The target is a glyoxalase from Pseudomonadota.

Target sequence: MSIHLRIARPVRDLRHAVAQYKQGLGLEELASFADHAGFDGAMLGFRGADFHLEFTVCRTHPVVPRPTPEDLFVFYVPDDSAWTERCEAMRRAGFKEVEPFNPYWSQQGCTFEDADGYRVVIQRAAWR

Starting minibinder sequence: PTIAEMRELIAMVRRYIFNLKNNKSEDGKGERQILIEAAEHNLDSLEKYLRKLEAGEALTADQEAFYRSYRAKIEAALQ

Modelled complex:
Amino acid sequence: MSIHLRIARPVRDLRHAVAQYKQGLGLEELASFADHAGFDGAMLGFRGADFHLEFTVCRTHPVVPRPTPEDLFVFYVPDDSAWTERCEAMRRAGFKEVEPFNPYWSQQGCTFEDADGYRVVIQRAAWR
Amino acid sequence: PTIAEMRELIAMVRRYIFNLKNNKSEDGKGERQILIEAAEHNLDSLEKYLRKLEAGEALTADQEAFYRSYRAKIEAALQ
């Protein structure tokens, strides 16, 4: 049985968040919508993956993002050159490189924070 | 856009949704579901905009920009 994960997060600036995640993570904007019950939204993912991200802005009842330093996306990139290239893409996309709150993530990864404070780890390891 | 142009886009979006729902391939199923949901949300918004135009109200600049951008996207997807 295949299960699909949607991760929904409010952002302060929809187009900025979409651009940042496309450039940094290589995600594609799979779809978007506007002005539906006060919400604008965009869905980002890799084609064929069993997950996607949904970023939203609510025009009528704005939601302030309040992530903690332990609210993480972790992407496992085992190949050294692919990992290096991904981390450079994250820097070019304007993610702030930060020290992880959990020091486990310092051992094989780089931790990045977006404009809304959400964190992404690019982990140089295989998922098994 | 005119009332007629908005009705045309709405019809095109309904056709787009119909095409996606009738594609039963397991390949790309998750992506098609994402596209269907987004298109259904946008259809609801466009129907609201049509009601504004039918009532003699102008769309806002943001609503007009959305119409133009989305029409282009739907036209490309239906080719």
């Amino acid at each position: 049985m295949s299960i699909h994960l949607r991760i929904a997060r409010p952002v302060r600036d929809l187009r900025h968040a979409v651009a940042q995640y496309k450039q940094g993570l290589g995600l594609e904007e799979l779809a978007s919508f506007a002005d539906h019950a006060g919400f604008d939204g965009a869905m980002l993912g890799f084609r064929g993956a069993d997950f996607h991200l949904e970023f939203t802005v609510c025009r009528t009842h704005p939601v302030v993002p309040r992530p903690t330093p332990e609210d993480l996306f972790v992407f496992y990139v085992p190949d050294d050159s692919a990992w290096t290239e991904r981390c450079e893409a994250m820097r070019r996309a304007g993610f702030k490189e930060v020290e992880p709150f959990n020091p486990y993530w310092s051992q094989q990864g780089c931790t990045f924070e977006d404009a809304d404070g959400y964190r992404v780890v690019i982990q140089r390891a295989a998922w098994r | 856009p005119t009332i007629a142009e908005m009705r045309e886009l709405i019809a095109m979006v309904r056709r787009y949704i119909f095409n996606l729902k009738n594609n039963k391939s397991e390949d790309g199923k998750g992506e098609r579901q994402i596209l269907i949901e987004a298109a259904e949300h946008n259809l609801d918004s466009l129907e609201k905009y049509l009601r504004k135009l039918e009532a003699g109200e102008a769309l806002t600049a943001d609503q007009e920009a959305f119409y133009r951008s989305y029409r282009a996207k739907i036209e490309a997807a239906l080719q």

All structures and binding effects described here were predicted by computation, not measured in a laboratory.

## Candidate 1: I34V

I34V, in the binder's second helix, left predicted binding about as it was. Isoleucine lay against target L30, M43 and H52, and valine, one carbon smaller, reached the same residues. This largely nonpolar patch seemed to accept either branched side chain. The starting design remained the running best.

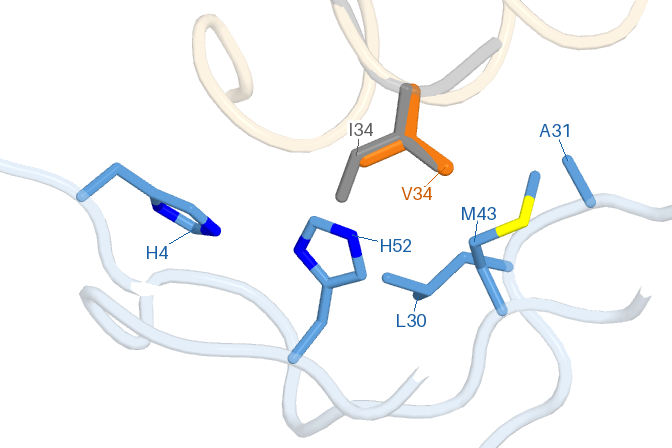
I34V beside target H4, L30, A31, M43 and H52, with the old side chain gray, the new one orange and target residues blue. Only one of the repeated predictions is pictured each time, with dashes for its possible hydrogen bonds; the description keeps to bonds found in a majority of the models.

## Candidate 2: H41K

With H41K in the second helix, predicted recognition of the target improved. Histidine had rested against target F33 and H36 and hydrogen-bonded to H36. Lysine kept the packing, lost the hydrogen bond and brought its positive charge near target R6, so the contacts did not explain the gain. H41K was carried forward.

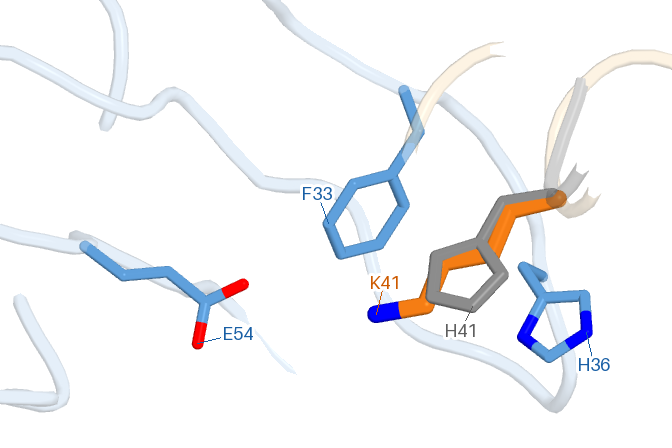
H41K with target F33, H36 and E54.

## Candidate 3: N42D

N42D, at the next binder position, hurt predicted binding. Asparagine had touched target F33 and hydrogen-bonded to the backbone of S32 and A34 in the same strand. Aspartate kept the F33 and A34 contacts but lost S32. An amide can both donate and accept hydrogen bonds, whereas a carboxylate only accepts, which probably made it a poorer partner for this backbone. N42 stayed.

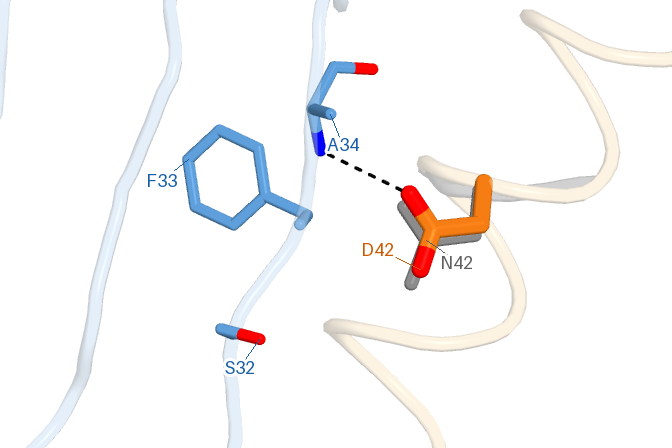
N42D with target S32, F33 and A34.

## Candidate 4: N42Y

The N42Y variant was predicted to bind more weakly than the running best. Tyrosine lay against target F33 and A34 without asparagine's backbone hydrogen bonds. Elsewhere, binder K73 gained a hydrogen bond to target S32, while binder K48 lost its bond to the backbone of target D35. The new contacts apparently could not replace the old, and the mutation was dropped.

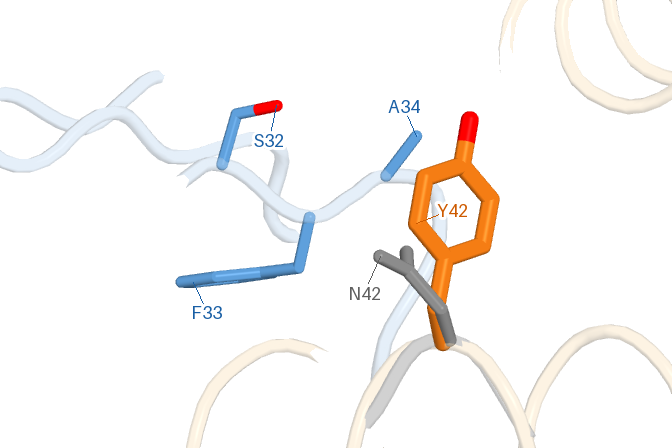
N42Y with target S32, F33 and A34.

## Candidate 5: S45T

S45T, further along the second helix, improved predicted binding. Threonine preserved serine's hydrogen bonds to the backbone of target A34 and D35 and added packing against D35. Relative to the running best, binder K48 also gained a salt bridge to that aspartate, and binder Y49 settled against it. The extra methyl group plausibly tightened the fit while the hydroxyl kept its role. S45T joined H41K in the running best.

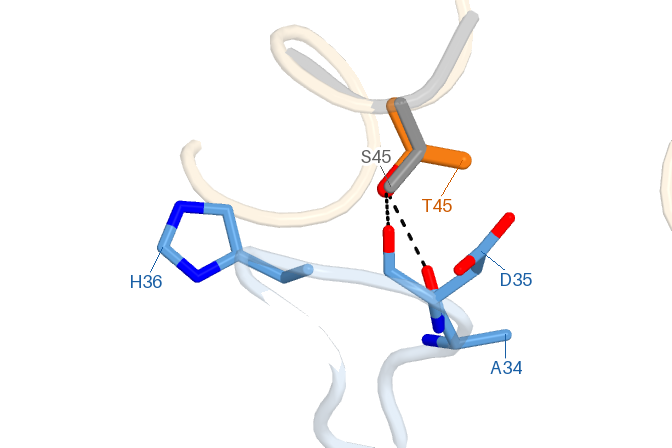
S45T with target A34, D35 and H36.

## Candidate 6: T45K

T45K fell far below the running best in predicted binding. The binder could not be placed reliably on the target, so lysine's contacts were unknown. A long, charged chain probably could not substitute for a small hydroxyl-bearing residue held close to the backbone of target A34 and D35. T45 was retained.

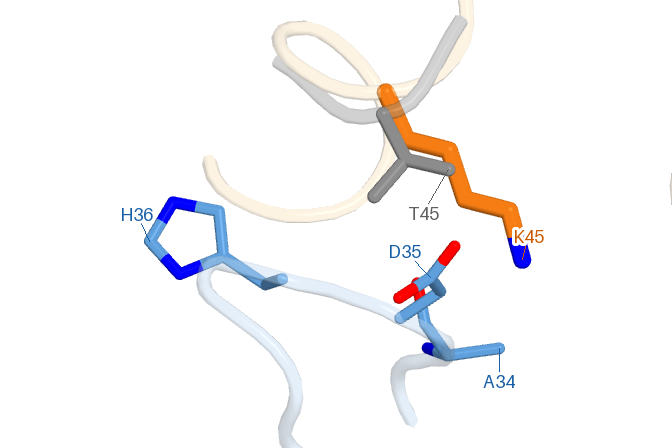
T45K with target A34, D35 and H36.

## Candidate 7: D44H

D44H, in the binder's second helix, left predicted binding essentially unchanged. Aspartate had both touched and hydrogen-bonded to target H36, while histidine only leaned against it. That suggested that neither the hydrogen bond nor the negative charge was essential here. The running best kept D44.

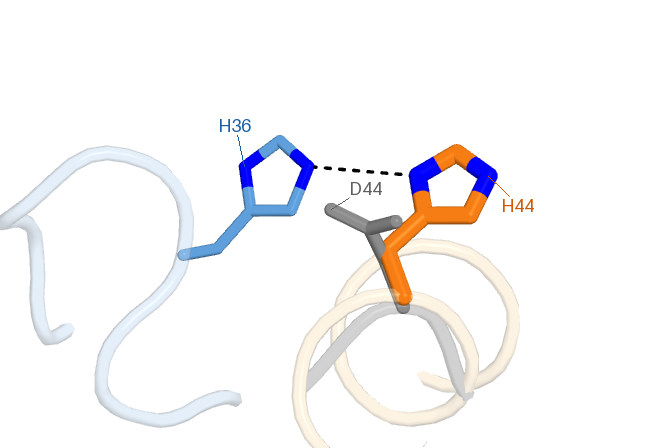
D44H with target H36.

## Candidate 8: N42Y alongside T45

When N42Y was made again, now with T45 in the binder, predicted recognition deteriorated sharply. This time tyrosine contacted target S32 and F33 and hydrogen-bonded to the side chain and backbone of S32. Asparagine's bond to the target A34 backbone was gone, however, and binder K48 again lost the backbone of target D35. Closer engagement of S32 seemed a poor exchange, and N42 stayed.

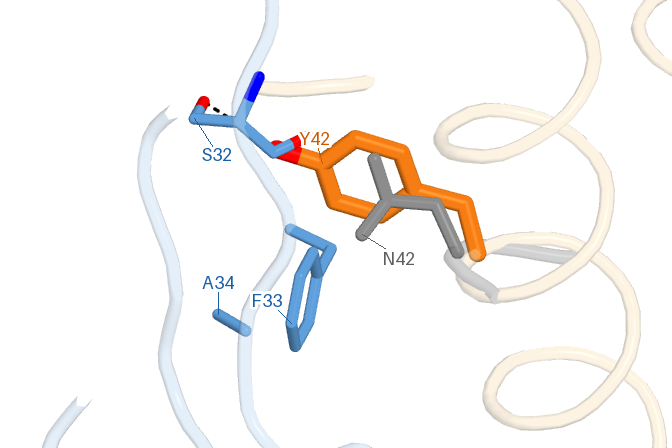
N42Y with target S32, F33 and A34.

## Candidate 9: N42R

N42R hurt predicted binding badly. Arginine kept contact with target F33 and hydrogen-bonded to the backbone and side chain of S32, but not to A34. Binder T45 also lost its bond to the target A34 backbone, and binder K48 lost its backbone bond and salt bridge to target D35. The long side chain may have disturbed how the helix lay along the strand. It was not kept.

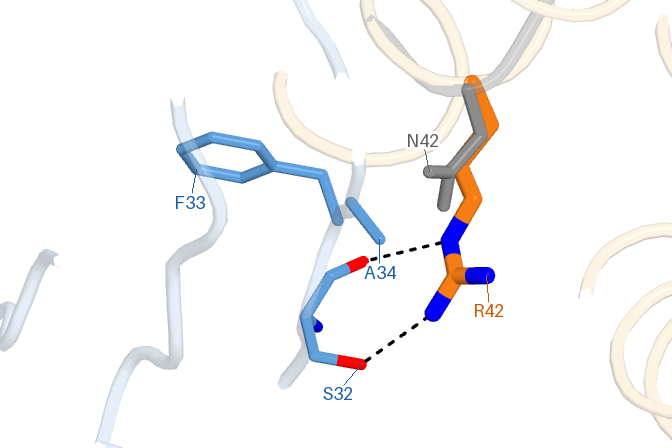
N42R with target S32, F33 and A34.

## Candidate 10: D27K

The D27K variant was on par with the running best in predicted binding. Neither residue at this binder loop position made a lasting contact with the target, which probably explains why a charge reversal mattered so little. A salt bridge appeared between binder D62 and target R59 without evident benefit. D27 remained.

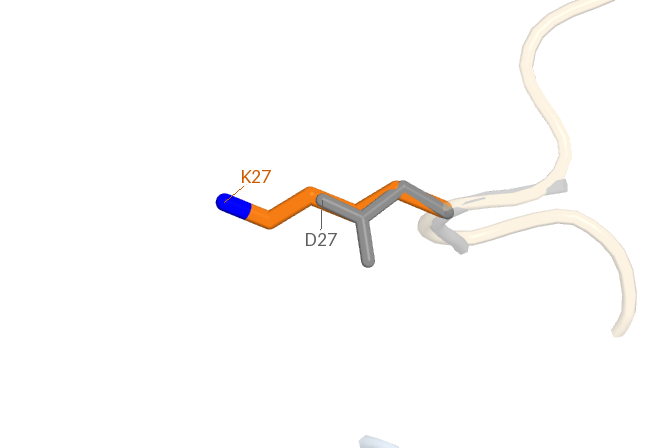
D27K, with no target residue near enough to be drawn.

## Candidate 11: A38L

A38L, in the middle of the second helix, severely impaired predicted binding. Alanine had only grazed target A31, S32, F33 and M43, whereas leucine pressed against all of them. Binder K41 also no longer sat near the like charge of target R6. These changes looked favorable and did not themselves explain the loss, though leucine may have been too bulky to let the helix seat properly. A38 stayed.

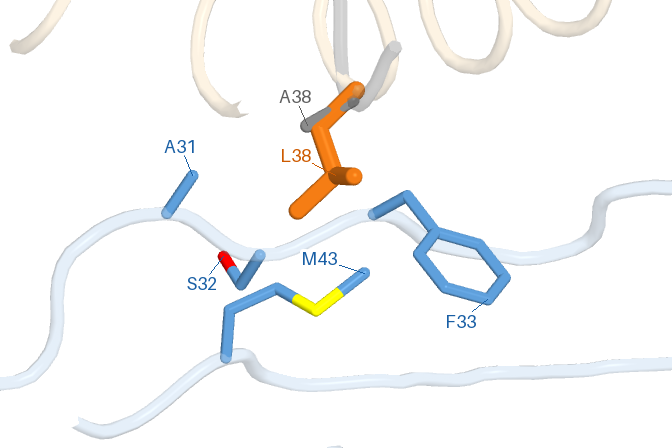
A38L with target A31, S32, F33 and M43.

## Candidate 12: G30I

G30I outperformed the running best in predicted binding. Glycine, near the beginning of the second helix, had made no persistent target contact, while isoleucine reached the target loop residues H4 and G48. The gain plausibly came from burying more surface, and replacing a flexible glycine may also have steadied the helix. G30I was carried forward with H41K and S45T.

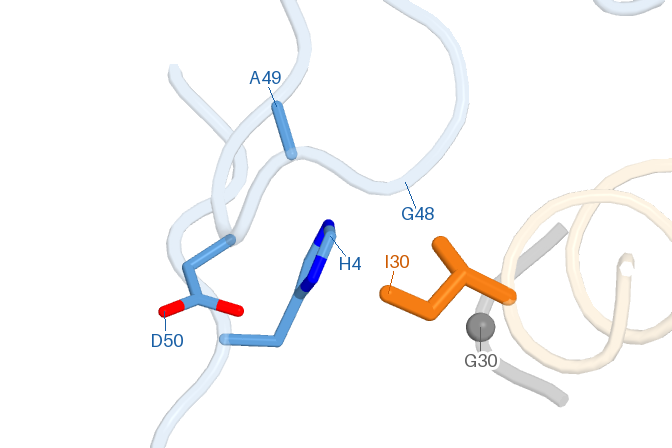
G30I with target H4, G48, A49 and D50.

## Candidate 13: E31W

E31W, at the neighboring binder position, left predicted binding about where it was. Glutamate had lain against target R47 and hydrogen-bonded to the backbone of G48. Tryptophan still touched R47, but exchanged the G48 bond for packing and a backbone hydrogen bond at target L30. The trade appeared roughly even, and E31 was retained.

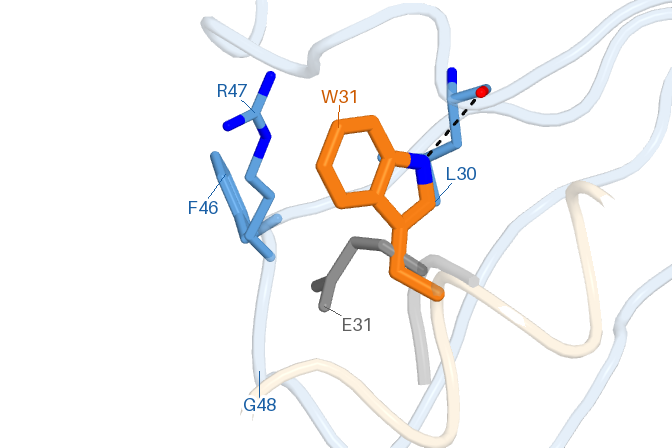
E31W with target L30, F46, R47 and G48.

## Candidate 14: N42L

With N42L, predicted recognition of the target deteriorated greatly. Leucine is close to asparagine in size, but its side chain cannot hydrogen-bond, and it held none of the contacts with target S32, F33 and A34. Binder K48 lost its bond to the target D35 backbone, although binder K41 gained a salt bridge to target E54. This pointed to the amide's chemistry, beyond size alone, as what the site needed. N42 stayed.

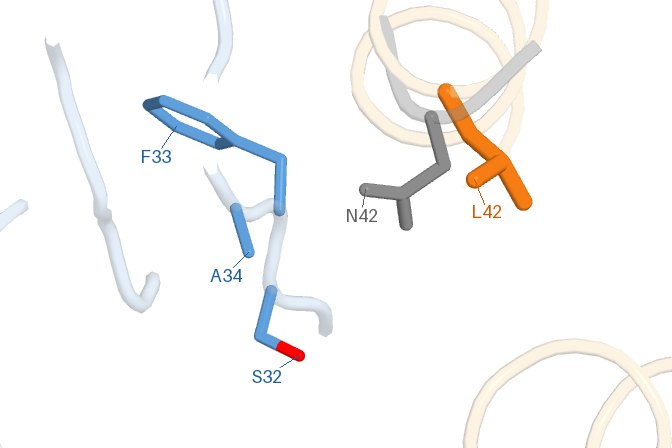
N42L with target S32, F33 and A34.

## Candidate 15: K41T

K41T hurt predicted binding. Threonine still touched target F33 and H36 and removed the like charge near target R6, but binder D44 lost its packing against H36. Since lysine had also beaten histidine, its flexible reach or its charge may have suited this site, though the contacts did not settle the reason. K41 was kept.

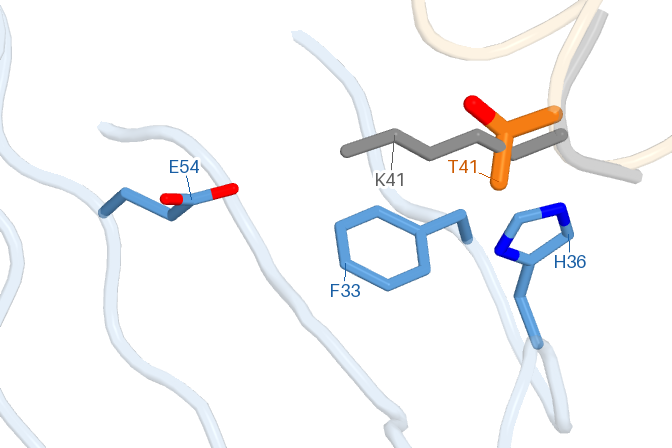
K41T with target F33, H36 and E54.

## Candidate 16: E31L

The E31L variant was predicted to bind about as well as the running best. Leucine gave up glutamate's contacts with target R47 and G48 and rested against target L30 instead. With acidic, aromatic and aliphatic residues all faring alike, this position appeared permissive. E31 remained.

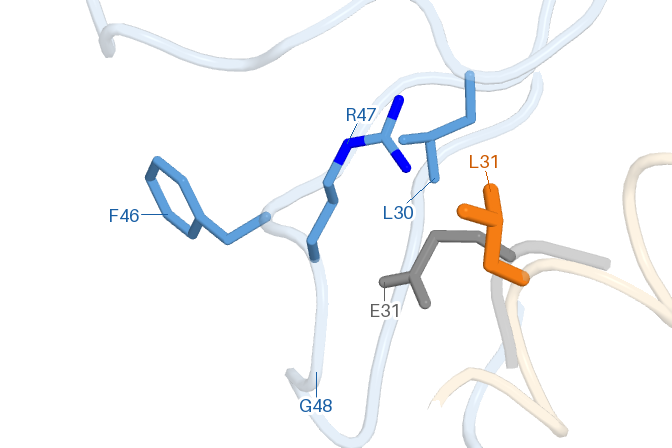
E31L with target L30, F46, R47 and G48.

## Candidate 17: I34Q

I34Q impaired predicted binding. Glutamine kept contact with target L30 and H52 and added hydrogen bonds to target R6 and H52, while binder A38 settled against target S32. Isoleucine's contact with target M43 was lost. Given that valine had been tolerated, the likely cost was putting a polar amide on a patch better served by hydrocarbon. I34 stayed.

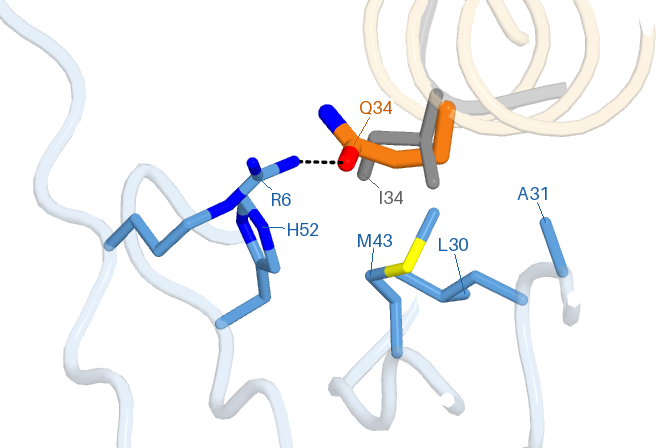
I34Q with target R6, L30, A31, M43 and H52.

## Candidate 18: Q63K

Q63K, in the binder's third helix, roughly matched the running best in predicted binding. Glutamine and lysine each only brushed target D35, and the new positive charge formed no salt bridge with it. The position seemed too peripheral to matter much, and Q63 was retained.

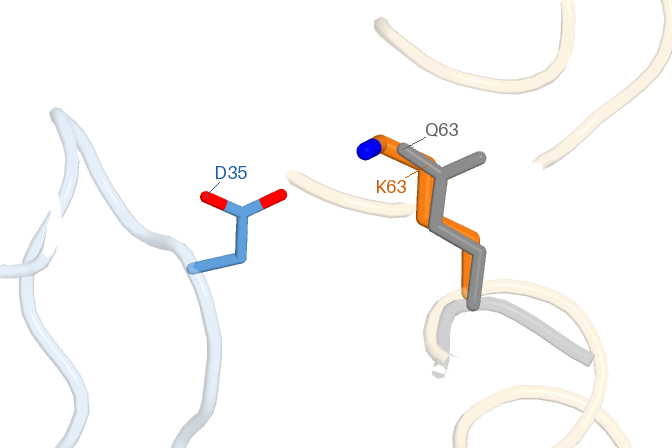
Q63K with target D35.

## Candidate 19: Y49H

Y49H, late in the binder's second helix, left predicted binding much the same. Tyrosine's hydrogen bond to target D35 disappeared, and histidine found no stable partner on the target. Binder T45 also lost its packing against D35, and binder K48 its bond to that residue's backbone. These contacts were apparently dispensable here, a caution against using them alone to explain earlier outcomes. Y49 stayed.

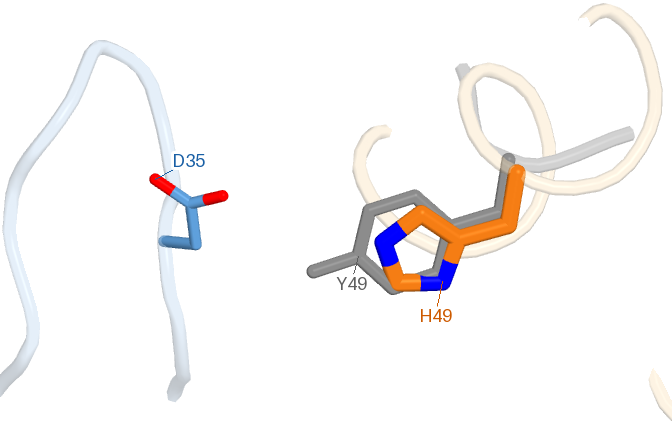
Y49H with target D35.

## The overall best and what the target favors

The overall best was candidate 12, carrying G30I, H41K and S45T. It ranked far above the starting design in predicted binding, and its interface was modelled with confidence.

Final sequence: PTIAEMRELIAMVRRYIFNLKNNKSEDGKIERQILIEAAEKNLDTLEKYLRKLEAGEALTADQEAFYRSYRAKIEAALQ

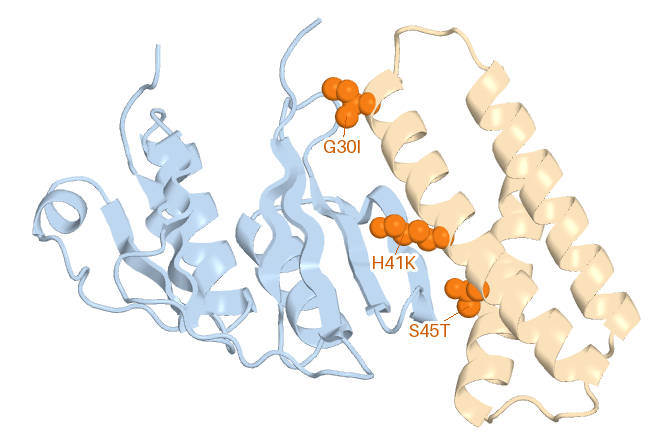
The final complex, with the target pale blue, the binder pale orange and the side chains changed by G30I, H41K and S45T as orange spheres.

The predictions favored a binder helix laid along the target strand from S32 to H36, holding its backbone with short polar side chains. Binder position 42 was best served by asparagine, the only residue tried that bonded to the backbone of both target S32 and A34. Binder position 45 favored a small hydroxyl-bearing residue against target A34 and D35, with threonine ahead of serine.

Earlier in the helix, the predictions favored isoleucine or valine at binder position 34, against target L30, M43 and H52, and isoleucine over glycine at position 30, against target H4 and G48. Alanine was preferred to leucine at position 38, and lysine to histidine or threonine at 41, beside target F33 and H36. Binder E37 and K48 formed salt bridges with target R6 and D35 respectively, and binder F66 touched target A34, but none of these was varied. Binder positions 27, 31, 44, 49 and 63 tolerated the changes tried without benefiting from them.

In the binder, the predictions argued against replacing N42, adding bulk at 38, placing a long charged residue at 45, shortening K41 to threonine or making position 34 polar, even where the change offered new contacts.